# A nanobody against UPF0251 protein DRH17_11965

The target is the bacterial UPF0251 protein DRH17_11965.

Target sequence: MVRPQKSRLVKIDPQINYFKPRGVPMIDLEQVQLTVDELEALRLADFLGMSHEEAGKQMGVSRATFGRIIEQARKTVADALIHGKAISVDGGNYKRVDPTANRPFLCDHCQCRWEEPPGTGRPQKCPSCSHQEFHRVGEKG

Starting nanobody, numbered sequentially along the chain: QVQLQESGGGLVQAGGSLRLSCAASGSIDSNYVWTWYRQAPGKQREWVATMESDGDIIYASSVEGRFTLSRDNAKNTVYLQMNSLKPEDTAVYYCNLHTRRGNYWGQGTQVTVSS

Computed backbone of the complex, before any changes:
């Protein structure tokens, strides 16, 4: 069986994408890169308190893959905080979930695909087979 | 200062329904995140569902399809409609509101699902 196509789904839209320590001259300022998917992982696991399994589902990745992303994210932030480095938020392998766009879903039972308008919450059931086993997917790349 | 009051918990038989409410007193700006958590005895607190100010809602896989989160903006209240309840849903349910000005918790409401 072919695994479903997976992308790192990211809802966060970081309007502030650069963080720097005070009192470090620019010539001495090192920086770390925190990718956008790593920032999303921090939001899901550390801000919202999701398990790695749940956060993985939200990002469209396996629990194991999420674990690697969050571990790297945590190490990157810790390095910056401990050693006084700037954090630049950019890059990564992700597809952004636009909050103003329709939300695509895939039924796990019948493989039906459909979309819901933004702000309408989780659908009650698959519109084709009425089963409740479905999940949000990223847009086709 | 915001205070949260949960209500609607109680004892219900498996397969039944309950509706939890979380009402916020005080002023809430437009940029907020509502989250329900639950904690069963002897277990870690578990994330249940989140609603952001734009109405986007996400659910834990264990409750997806059975629980529905909704909001009444005029009353600064969120609701968790819990259907098809199972004994494993037994827990104290906590409402959390994160705003730009603070992070607020309710005192919790007990939900007990008997088989």
């Amino acid at each position: 069986m072919v695994r479903p196509q997976k992308s790192r789904l990211v809802k966060i839209d970081p309007q502030i994408n650069y963080f720097k320590p005070r009192g470090v001259p620019m010539i001495d300022l090192e920086q770390v890169q925190l990718t956008v998917d790593e920032l999303e992982a921090l939001r899901l696991a550390d801000f919202l308190g999701m398990s790695h399994e749940e956060a993985g589902k939200q990002m469209g990745v396996s629990r194991a893959t999420f674990g690697r992303i969050i571990e790297q994210a945590r190490k990157t932030v810790a390095d910056a905080l401990i050693h006084g480095k700037a954090i630049s938020v950019d890059g990564g392998n992700y597809k952004r979930v636009d909050p103003t766009a329709n939300r695509p879903f895939l039924c796990d039972h019948c493989q039906c695909r459909w979309e819901e308008p933004p702000g309408t919450g989780r659908p009650q059931k698959c519109p084709s087979c009425s089963h409740q086993e479905f999940h949000r997917v990223g847009e086709k790349g | 200062q915001v205070q949260l009051q949960e209500s609607g918990g109680g004892l219900v038989q498996a397969g039944g329904s309950l509706r939890l409410s979380c009402a916020a007193s005080g002023s809430i700006d437009s940029n907020y995140v509502w989250t329900w958590y639950r904690q069963a005895p002897g277990k870690q607190r578990e994330w249940v569902a989140t609603m952001e100010s734009d109405g986007d809602i996400i659910y834990a896989s264990s409750v997806e399809g059975r629980f529905t989160l909704s909001r009444d903006n005029a009353k600064n209240t969120v609701y968790l409609q819990m259907n098809s309840l199972k004994p494993e849903d037994t827990a104290v349910y906590y409402c959390n509101l994160h705003t730009r000005r603070g992070n607020y918790w309710g005192q919790g409401t007990q939900v007990t699902v008997s088989s």

All structures and binding outcomes here are computed predictions, not laboratory measurements.

## Round 1: Ile57→Thr

Ile57, in the binder's CDR2 loop, only grazes target Gly121 and Arg122. Changing it to threonine is predicted to be harmless but no help, so the starting design remains the parent sequence, the best so far. Thr57 makes no lasting target contact, suggesting that this side chain contributes little.

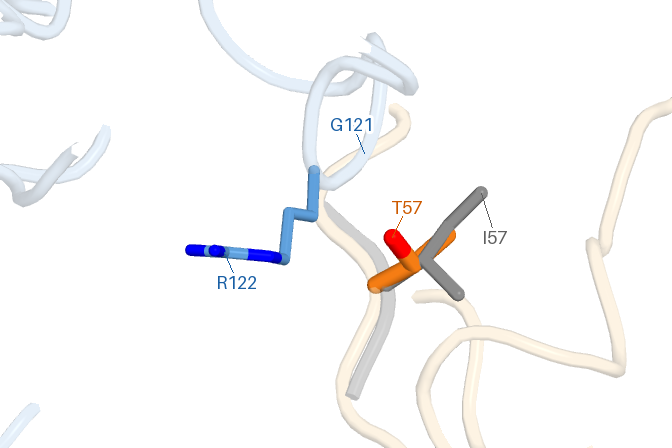
Ile57→Thr near target Gly121 and Arg122, with the old side chain gray, the new one orange and target residues blue. Dashes in these pictures mark polar contacts in a single prediction; the discussion ignores those that don't recur across predictions.

## Round 2: Thr50→Glu

The binder's Thr50, also in CDR2, lightly touches target Leu48. With glutamate here, the nanobody is far less likely to bind, by the model, and the mutation is dropped. No reliable pose emerges, but burying a longer, charged side chain beside a leucine is plausibly costly.

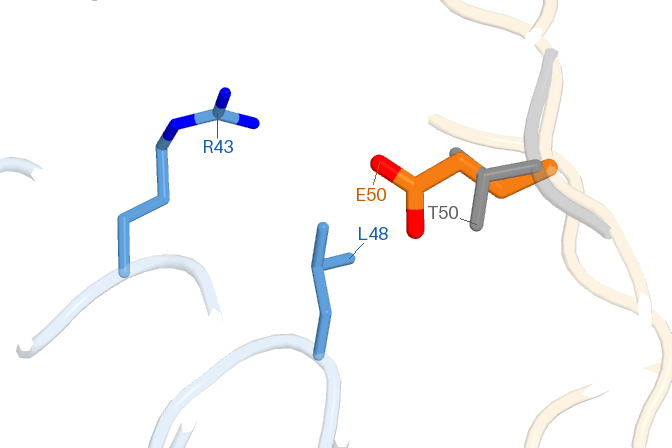
Thr50→Glu laid onto the parent's pose, with target Arg43 and Leu48.

## Round 3: Thr50→Tyr

Tyrosine replaces the same threonine at the edge of target Leu48. This is computed to be strongly unfavorable, and Thr50 stays. The model cannot place the binder with confidence. Since an aromatic ring could otherwise suit a leucine neighbor, lack of room is a likely cause.

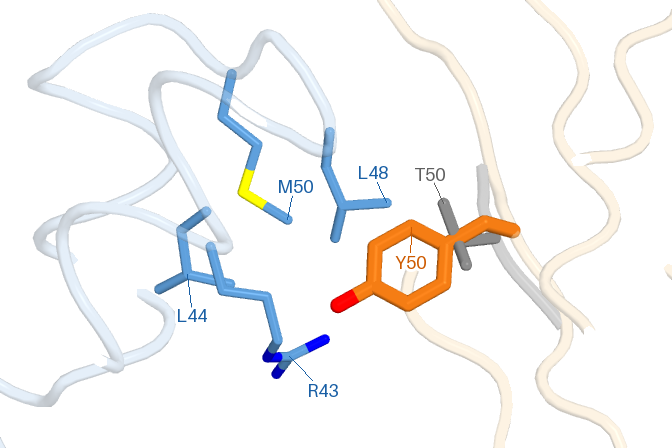
Thr50→Tyr laid onto the parent's pose, with target Arg43, Leu44, Leu48 and Met50.

## Round 4: Glu52→Arg

Glu52 in CDR2 rests against target Lys11 and forms salt bridges with both Lys11 and Arg43. Reversing its charge is predicted to be very harmful, and the parent sequence stands. The binding mode becomes uncertain, probably because arginine brings a positive charge toward two others.

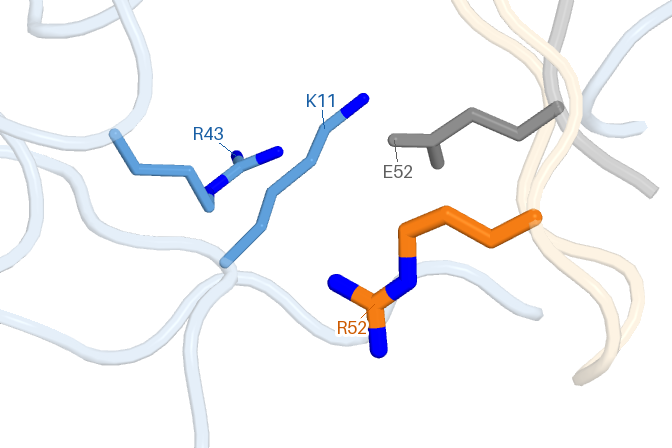
Glu52→Arg with target Lys11 and Arg43.

## Round 5: Thr50→Gln

Binder Thr50, with its faint contact to target Leu48, becomes glutamine. The variant is predicted to bind much more weakly and is set aside. It has no dependable pose. Glutamine resembles glutamate without the charge, so size, more than charge, seems to be the shared problem.

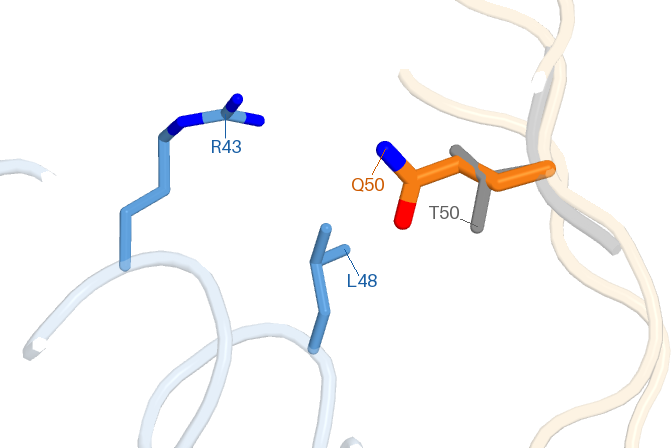
Thr50→Gln laid onto the parent's pose, with target Arg43 and Leu48.

## Round 6: Thr35→Arg

Thr35, in CDR1, also brushes target Leu48. Arginine is computed to be highly unfavorable and is not kept. There is no trustworthy complex to inspect, though a long cation may fit poorly against the target's nonpolar Phe47 and Leu48.

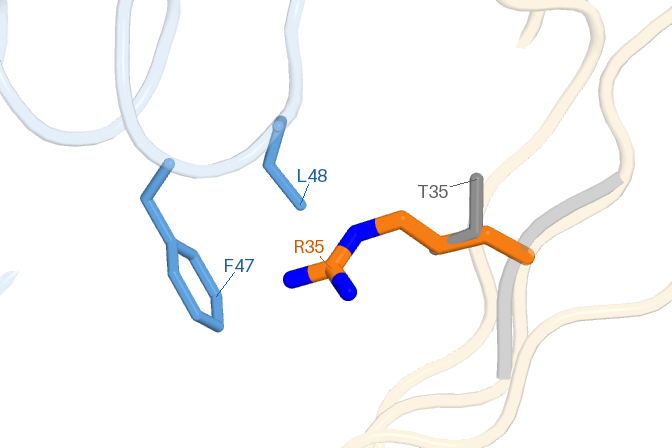
Thr35→Arg laid onto the parent's pose, with target Phe47 and Leu48.

## Round 7: Val33→Gln

Val33 in CDR1 makes marginal contact with target Leu48. Glutamine leaves the nanobody less likely to bind, by the model, so valine remains. The pose is unresolved. A flexible polar amide may be a poor partner for this hydrophobic stretch of target helix.

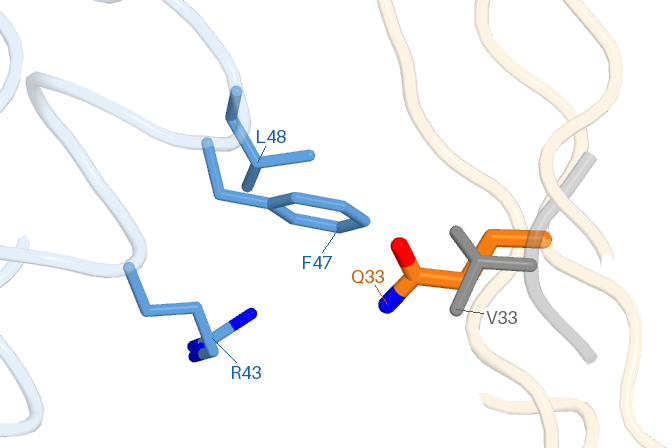
Val33→Gln with target Arg43, Phe47 and Leu48.

## Round 8: Ile58→Met

The binder's Ile58, in CDR2, lies against the target's Gln58. With methionine the modelled interface improves, and this variant becomes the parent sequence.

Met58 touches target Lys11 as well as Gln58. Elsewhere, binder Val33 settles against target Phe47 and binder Thr50 against target Leu48, while binder Tyr59 gains a backbone hydrogen bond to target Gln58. Binder Glu52 loses its salt bridge to target Lys11. Removing isoleucine's branch next to the backbone may let the surfaces seat more closely.

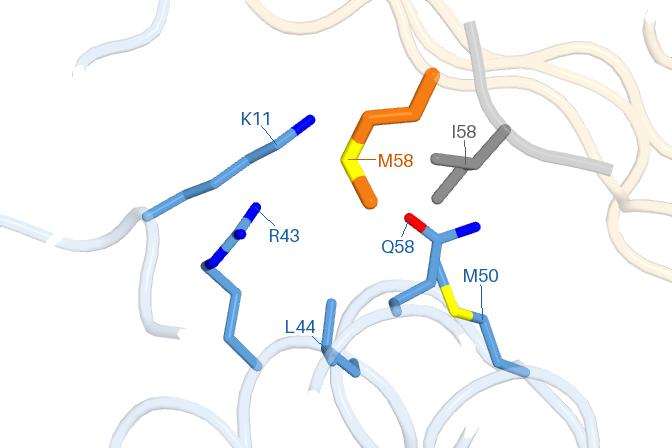
Ile58→Met with target Lys11, Arg43, Leu44, Met50 and Gln58.

## Round 9: Val33→Tyr

Binder Val33, now in contact with target Phe47, becomes tyrosine. The variant is predicted to bind more tightly, and Tyr33 joins Met58 in the parent sequence.

The ring lies against target Phe47 and Leu48, and the residue hydrogen-bonds to target Arg43. Binder Glu52 and Asp54 gain salt bridges to target Lys11, while the contacts that binder Thr50, Met58 and Tyr59 acquired in round 8 recede. Tyrosine probably suits this site because it offers a broad nonpolar face, which glutamine lacks, and carries its polar group at the tip.

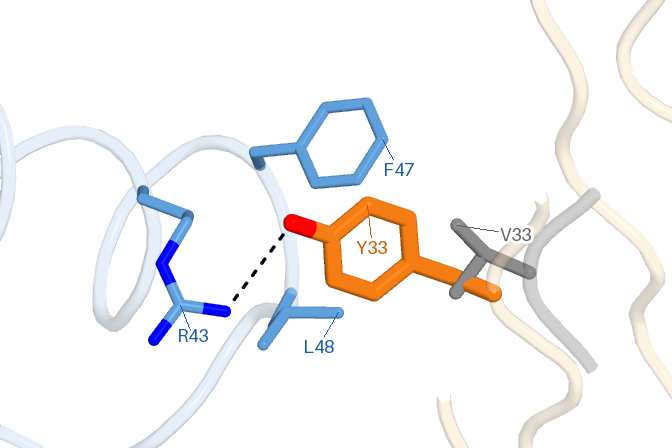
Val33→Tyr with target Arg43, Phe47 and Leu48.

## Round 10: Glu52→Asp

Binder Glu52 again pairs with target Lys11 and Arg43, and aspartate shortens it by one carbon. The mutation is predicted to be harmful and is discarded.

Asp52 holds no stable target contact. The hydrogen bond from binder Tyr33 to target Arg43 and the salt bridge from binder Asp54 to target Lys11 also disappear, although binder Met58 and Tyr59 recover their round 8 contacts. Negative charge apparently needs glutamate's reach to be useful here.

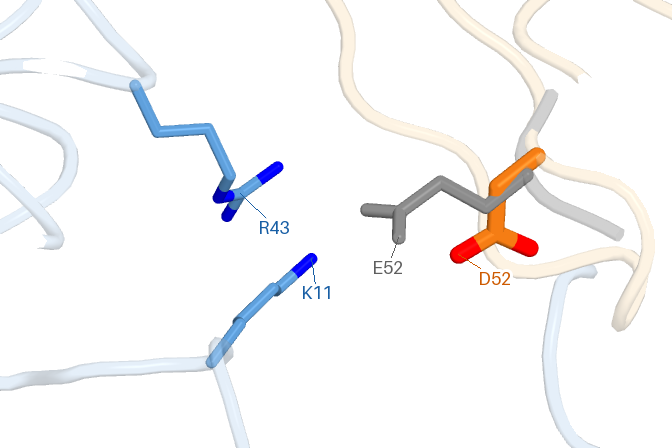
Glu52→Asp with target Lys11 and Arg43.

## Round 11: Tyr33→Ile

Isoleucine replaces binder Tyr33, which spans target Arg43, Phe47 and Leu48. The modelled interface deteriorates, so tyrosine stays. Of those partners, Ile33 retains only Phe47. Binder Glu52 also loses its salt bridge to target Lys11, while binder Tyr59 regains its backbone hydrogen bond to target Gln58. Hydrophobicity alone seems unable to replace the long, flat ring.

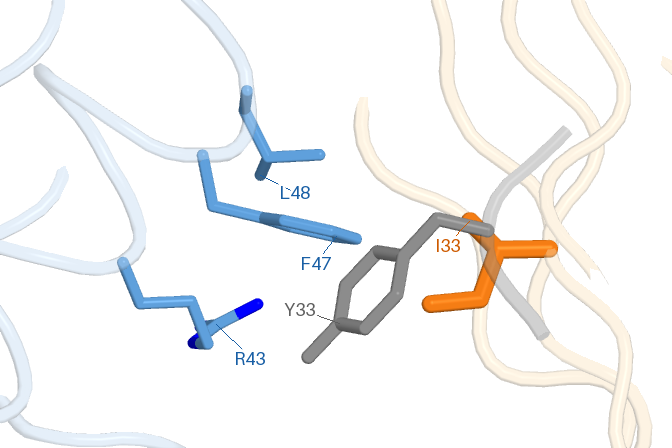
Tyr33→Ile with target Arg43, Phe47 and Leu48.

## Round 12: Met58→Leu

In the parent sequence, Met58 sits against target Met50 and Gln58. Leucine is computed to be neutral, and methionine is retained. Leu58 only skims those residues, and binder Tyr33 loses its hydrogen bond to target Arg43. The absence of a clear penalty suggests that this bond is not the main source of tyrosine's advantage.

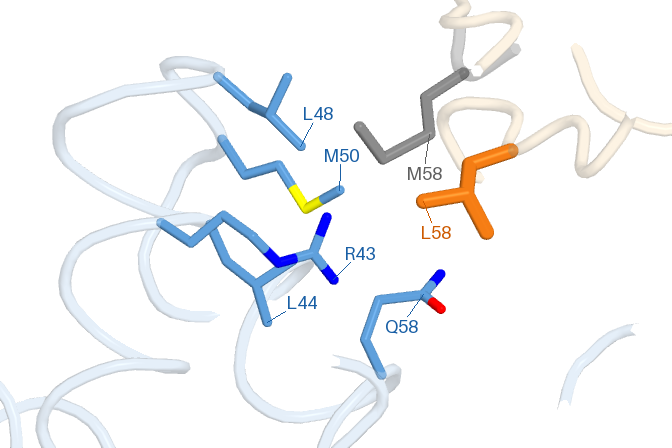
Met58→Leu with target Arg43, Leu44, Leu48, Met50 and Gln58.

## Round 13: Thr50→Arg

Binder Thr50, once more just within reach of target Leu48, becomes arginine. The nanobody is predicted to bind far more weakly, and the mutation is rejected.

Arg50 presses against target Leu48 and hydrogen-bonds to its backbone, but the binder shifts. Its framework Tyr37 loses a hydrogen bond to that same backbone, its Ser61 loses one to target Glu54, and its Glu52 no longer lies against target Lys11. As with the other replacements for Thr50, a larger side chain appears not to fit the original pose.

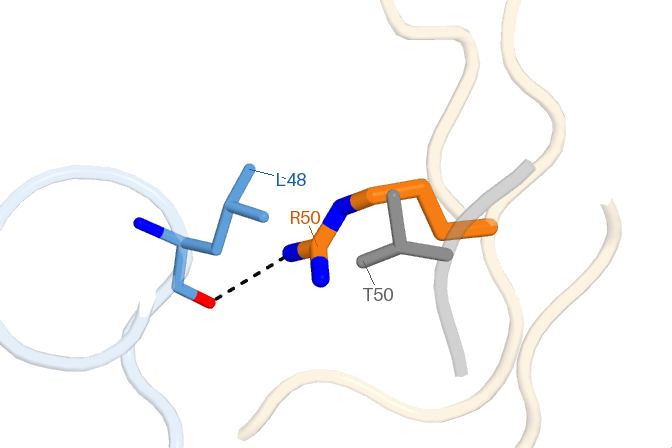
Thr50→Arg with target Leu48.

## Round 14: Met58→Asn

Binder Met58, touching target Met50 and Gln58, gives way to the smaller, polar asparagine. The variant is about as likely to bind, by the model, and the parent sequence is unchanged. Asn58 keeps only the Gln58 contact. Like leucine and methionine, it lacks isoleucine's branch next to the backbone, which may matter more here than polarity.

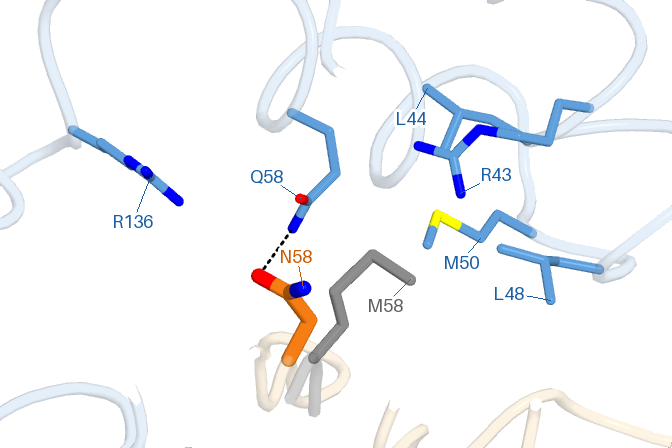
Met58→Asn with target Arg43, Leu44, Leu48, Met50, Gln58 and Arg136.

## Round 15: Glu52→Tyr

Tyrosine takes the place of binder Glu52, the partner of target Lys11 and Arg43. The exchange is computed to be severely unfavorable, and glutamate stays. No convincing pose is found. A bulky neutral ring cannot form salt bridges, which fits the inference that this position needs both charge and suitable length.

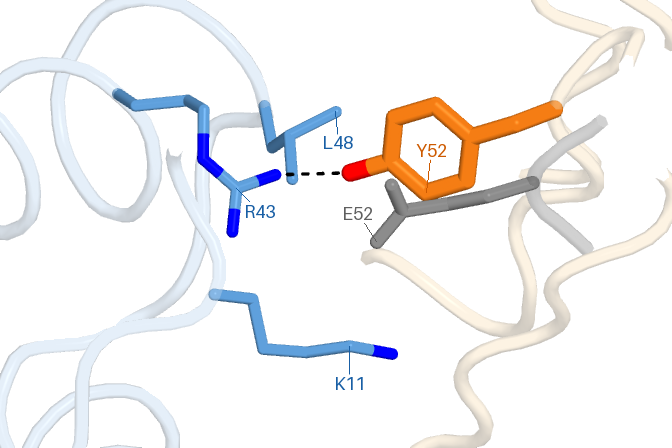
Glu52→Tyr with target Lys11, Arg43 and Leu48.

## Round 16: His98→Val

His98, in CDR3, leans on target Phe47. Valine is predicted to be harmless, with no gain that would earn it a place in the parent sequence. Val98 touches the same phenylalanine, so this contact does not appear to require histidine's ring or polarity.

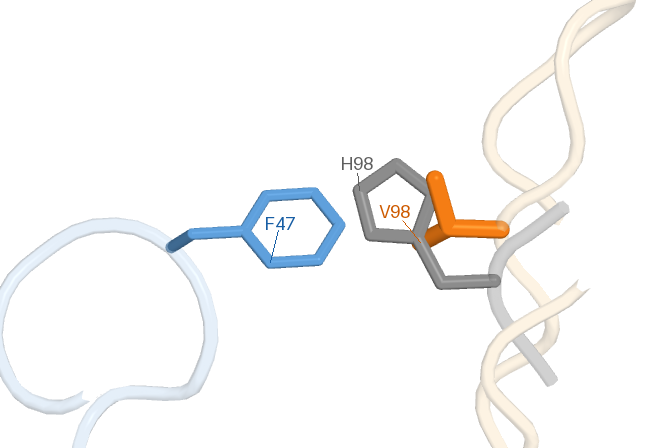
His98→Val with target Phe47.

## Round 17: Tyr59→Gly

Tyr59 in CDR2 contacts target Gly121, and glycine removes its side chain entirely. Predicted binding is essentially unchanged, and the parent sequence keeps tyrosine. Gly59 makes only glancing contact with target Glu54 and Gln58, so the ring's contact with the target loop seems dispensable.

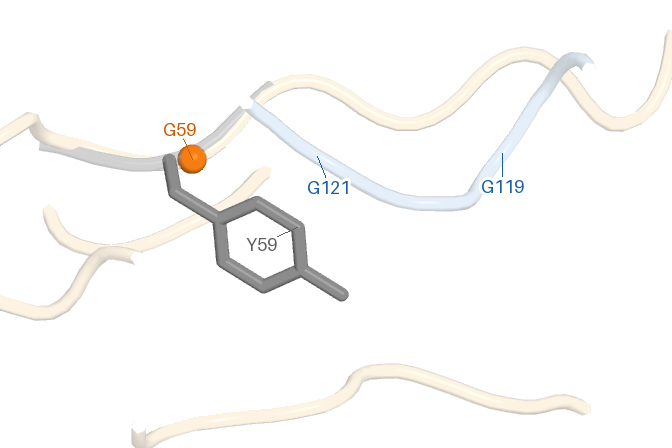
Tyr59→Gly with target Gly119 and Gly121.

## Round 18: Asp56→Tyr

Asp56 in CDR2 touches target Lys11 and Pro99 and forms a salt bridge with the lysine. Tyrosine is predicted to be helpful and is carried forward.

Tyr56 lies against target Lys11 and Val97, and binder Met58 gains contact with target Leu44. With binder Glu52 and Asp54 already pairing with the lysine's charge, a ring that covers nearby nonpolar surface may be worth more than another carboxylate.

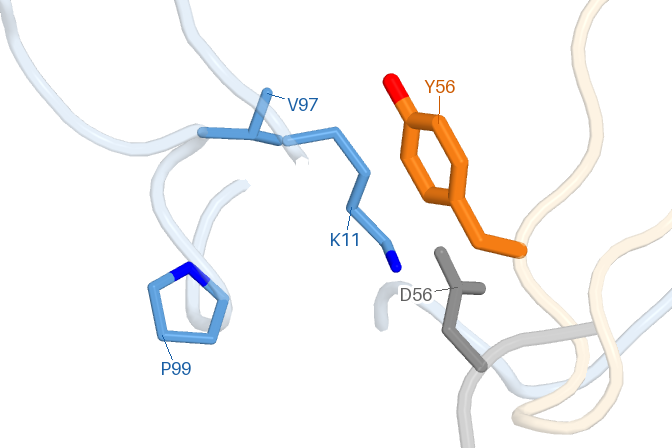
Asp56→Tyr with target Lys11, Val97 and Pro99.

## What the target wants from a binder

The best design carries Val33→Tyr + Asp56→Tyr + Ile58→Met. It is predicted to bind far more tightly than the starting nanobody, and its interface is modelled with confidence.

Final sequence: QVQLQESGGGLVQAGGSLRLSCAASGSIDSNYYWTWYRQAPGKQREWVATMESDGYIMYASSVEGRFTLSRDNAKNTVYLQMNSLKPEDTAVYYCNLHTRRGNYWGQGTQVTVSS

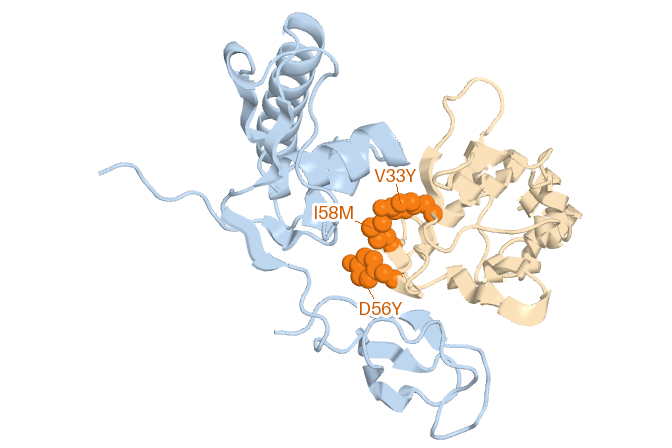
The whole final complex, with the target pale blue, the binder pale orange and the side chains that differ from the start as orange spheres.

The predictions favor a binder that covers the target's helical Phe47 and Leu48 while pairing with its Lys11 and Arg43. Of the residues tried, tyrosine serves best at binder position 33, spanning the hydrophobic patch, and glutamate at 52, reaching both positive charges with Asp54 assisting at the lysine. At binder position 56, an aromatic ring is preferred to another acid.

The binder's framework supplies further modelled contacts, untested by mutation: Tyr37 with target Leu48, Trp47 with target Met50, and Ser61 with target Glu54 and Lys57. Binder position 58 favors methionine over isoleucine, with leucine and asparagine doing about as well as methionine. Positions 57, 59 and 98 each tolerate the one substitution tried.

The predictions argue against enlarging the binder's Thr50, placing arginine at 35, using glutamine or a branched aliphatic residue instead of tyrosine at 33, and shortening Glu52 or replacing its negative charge.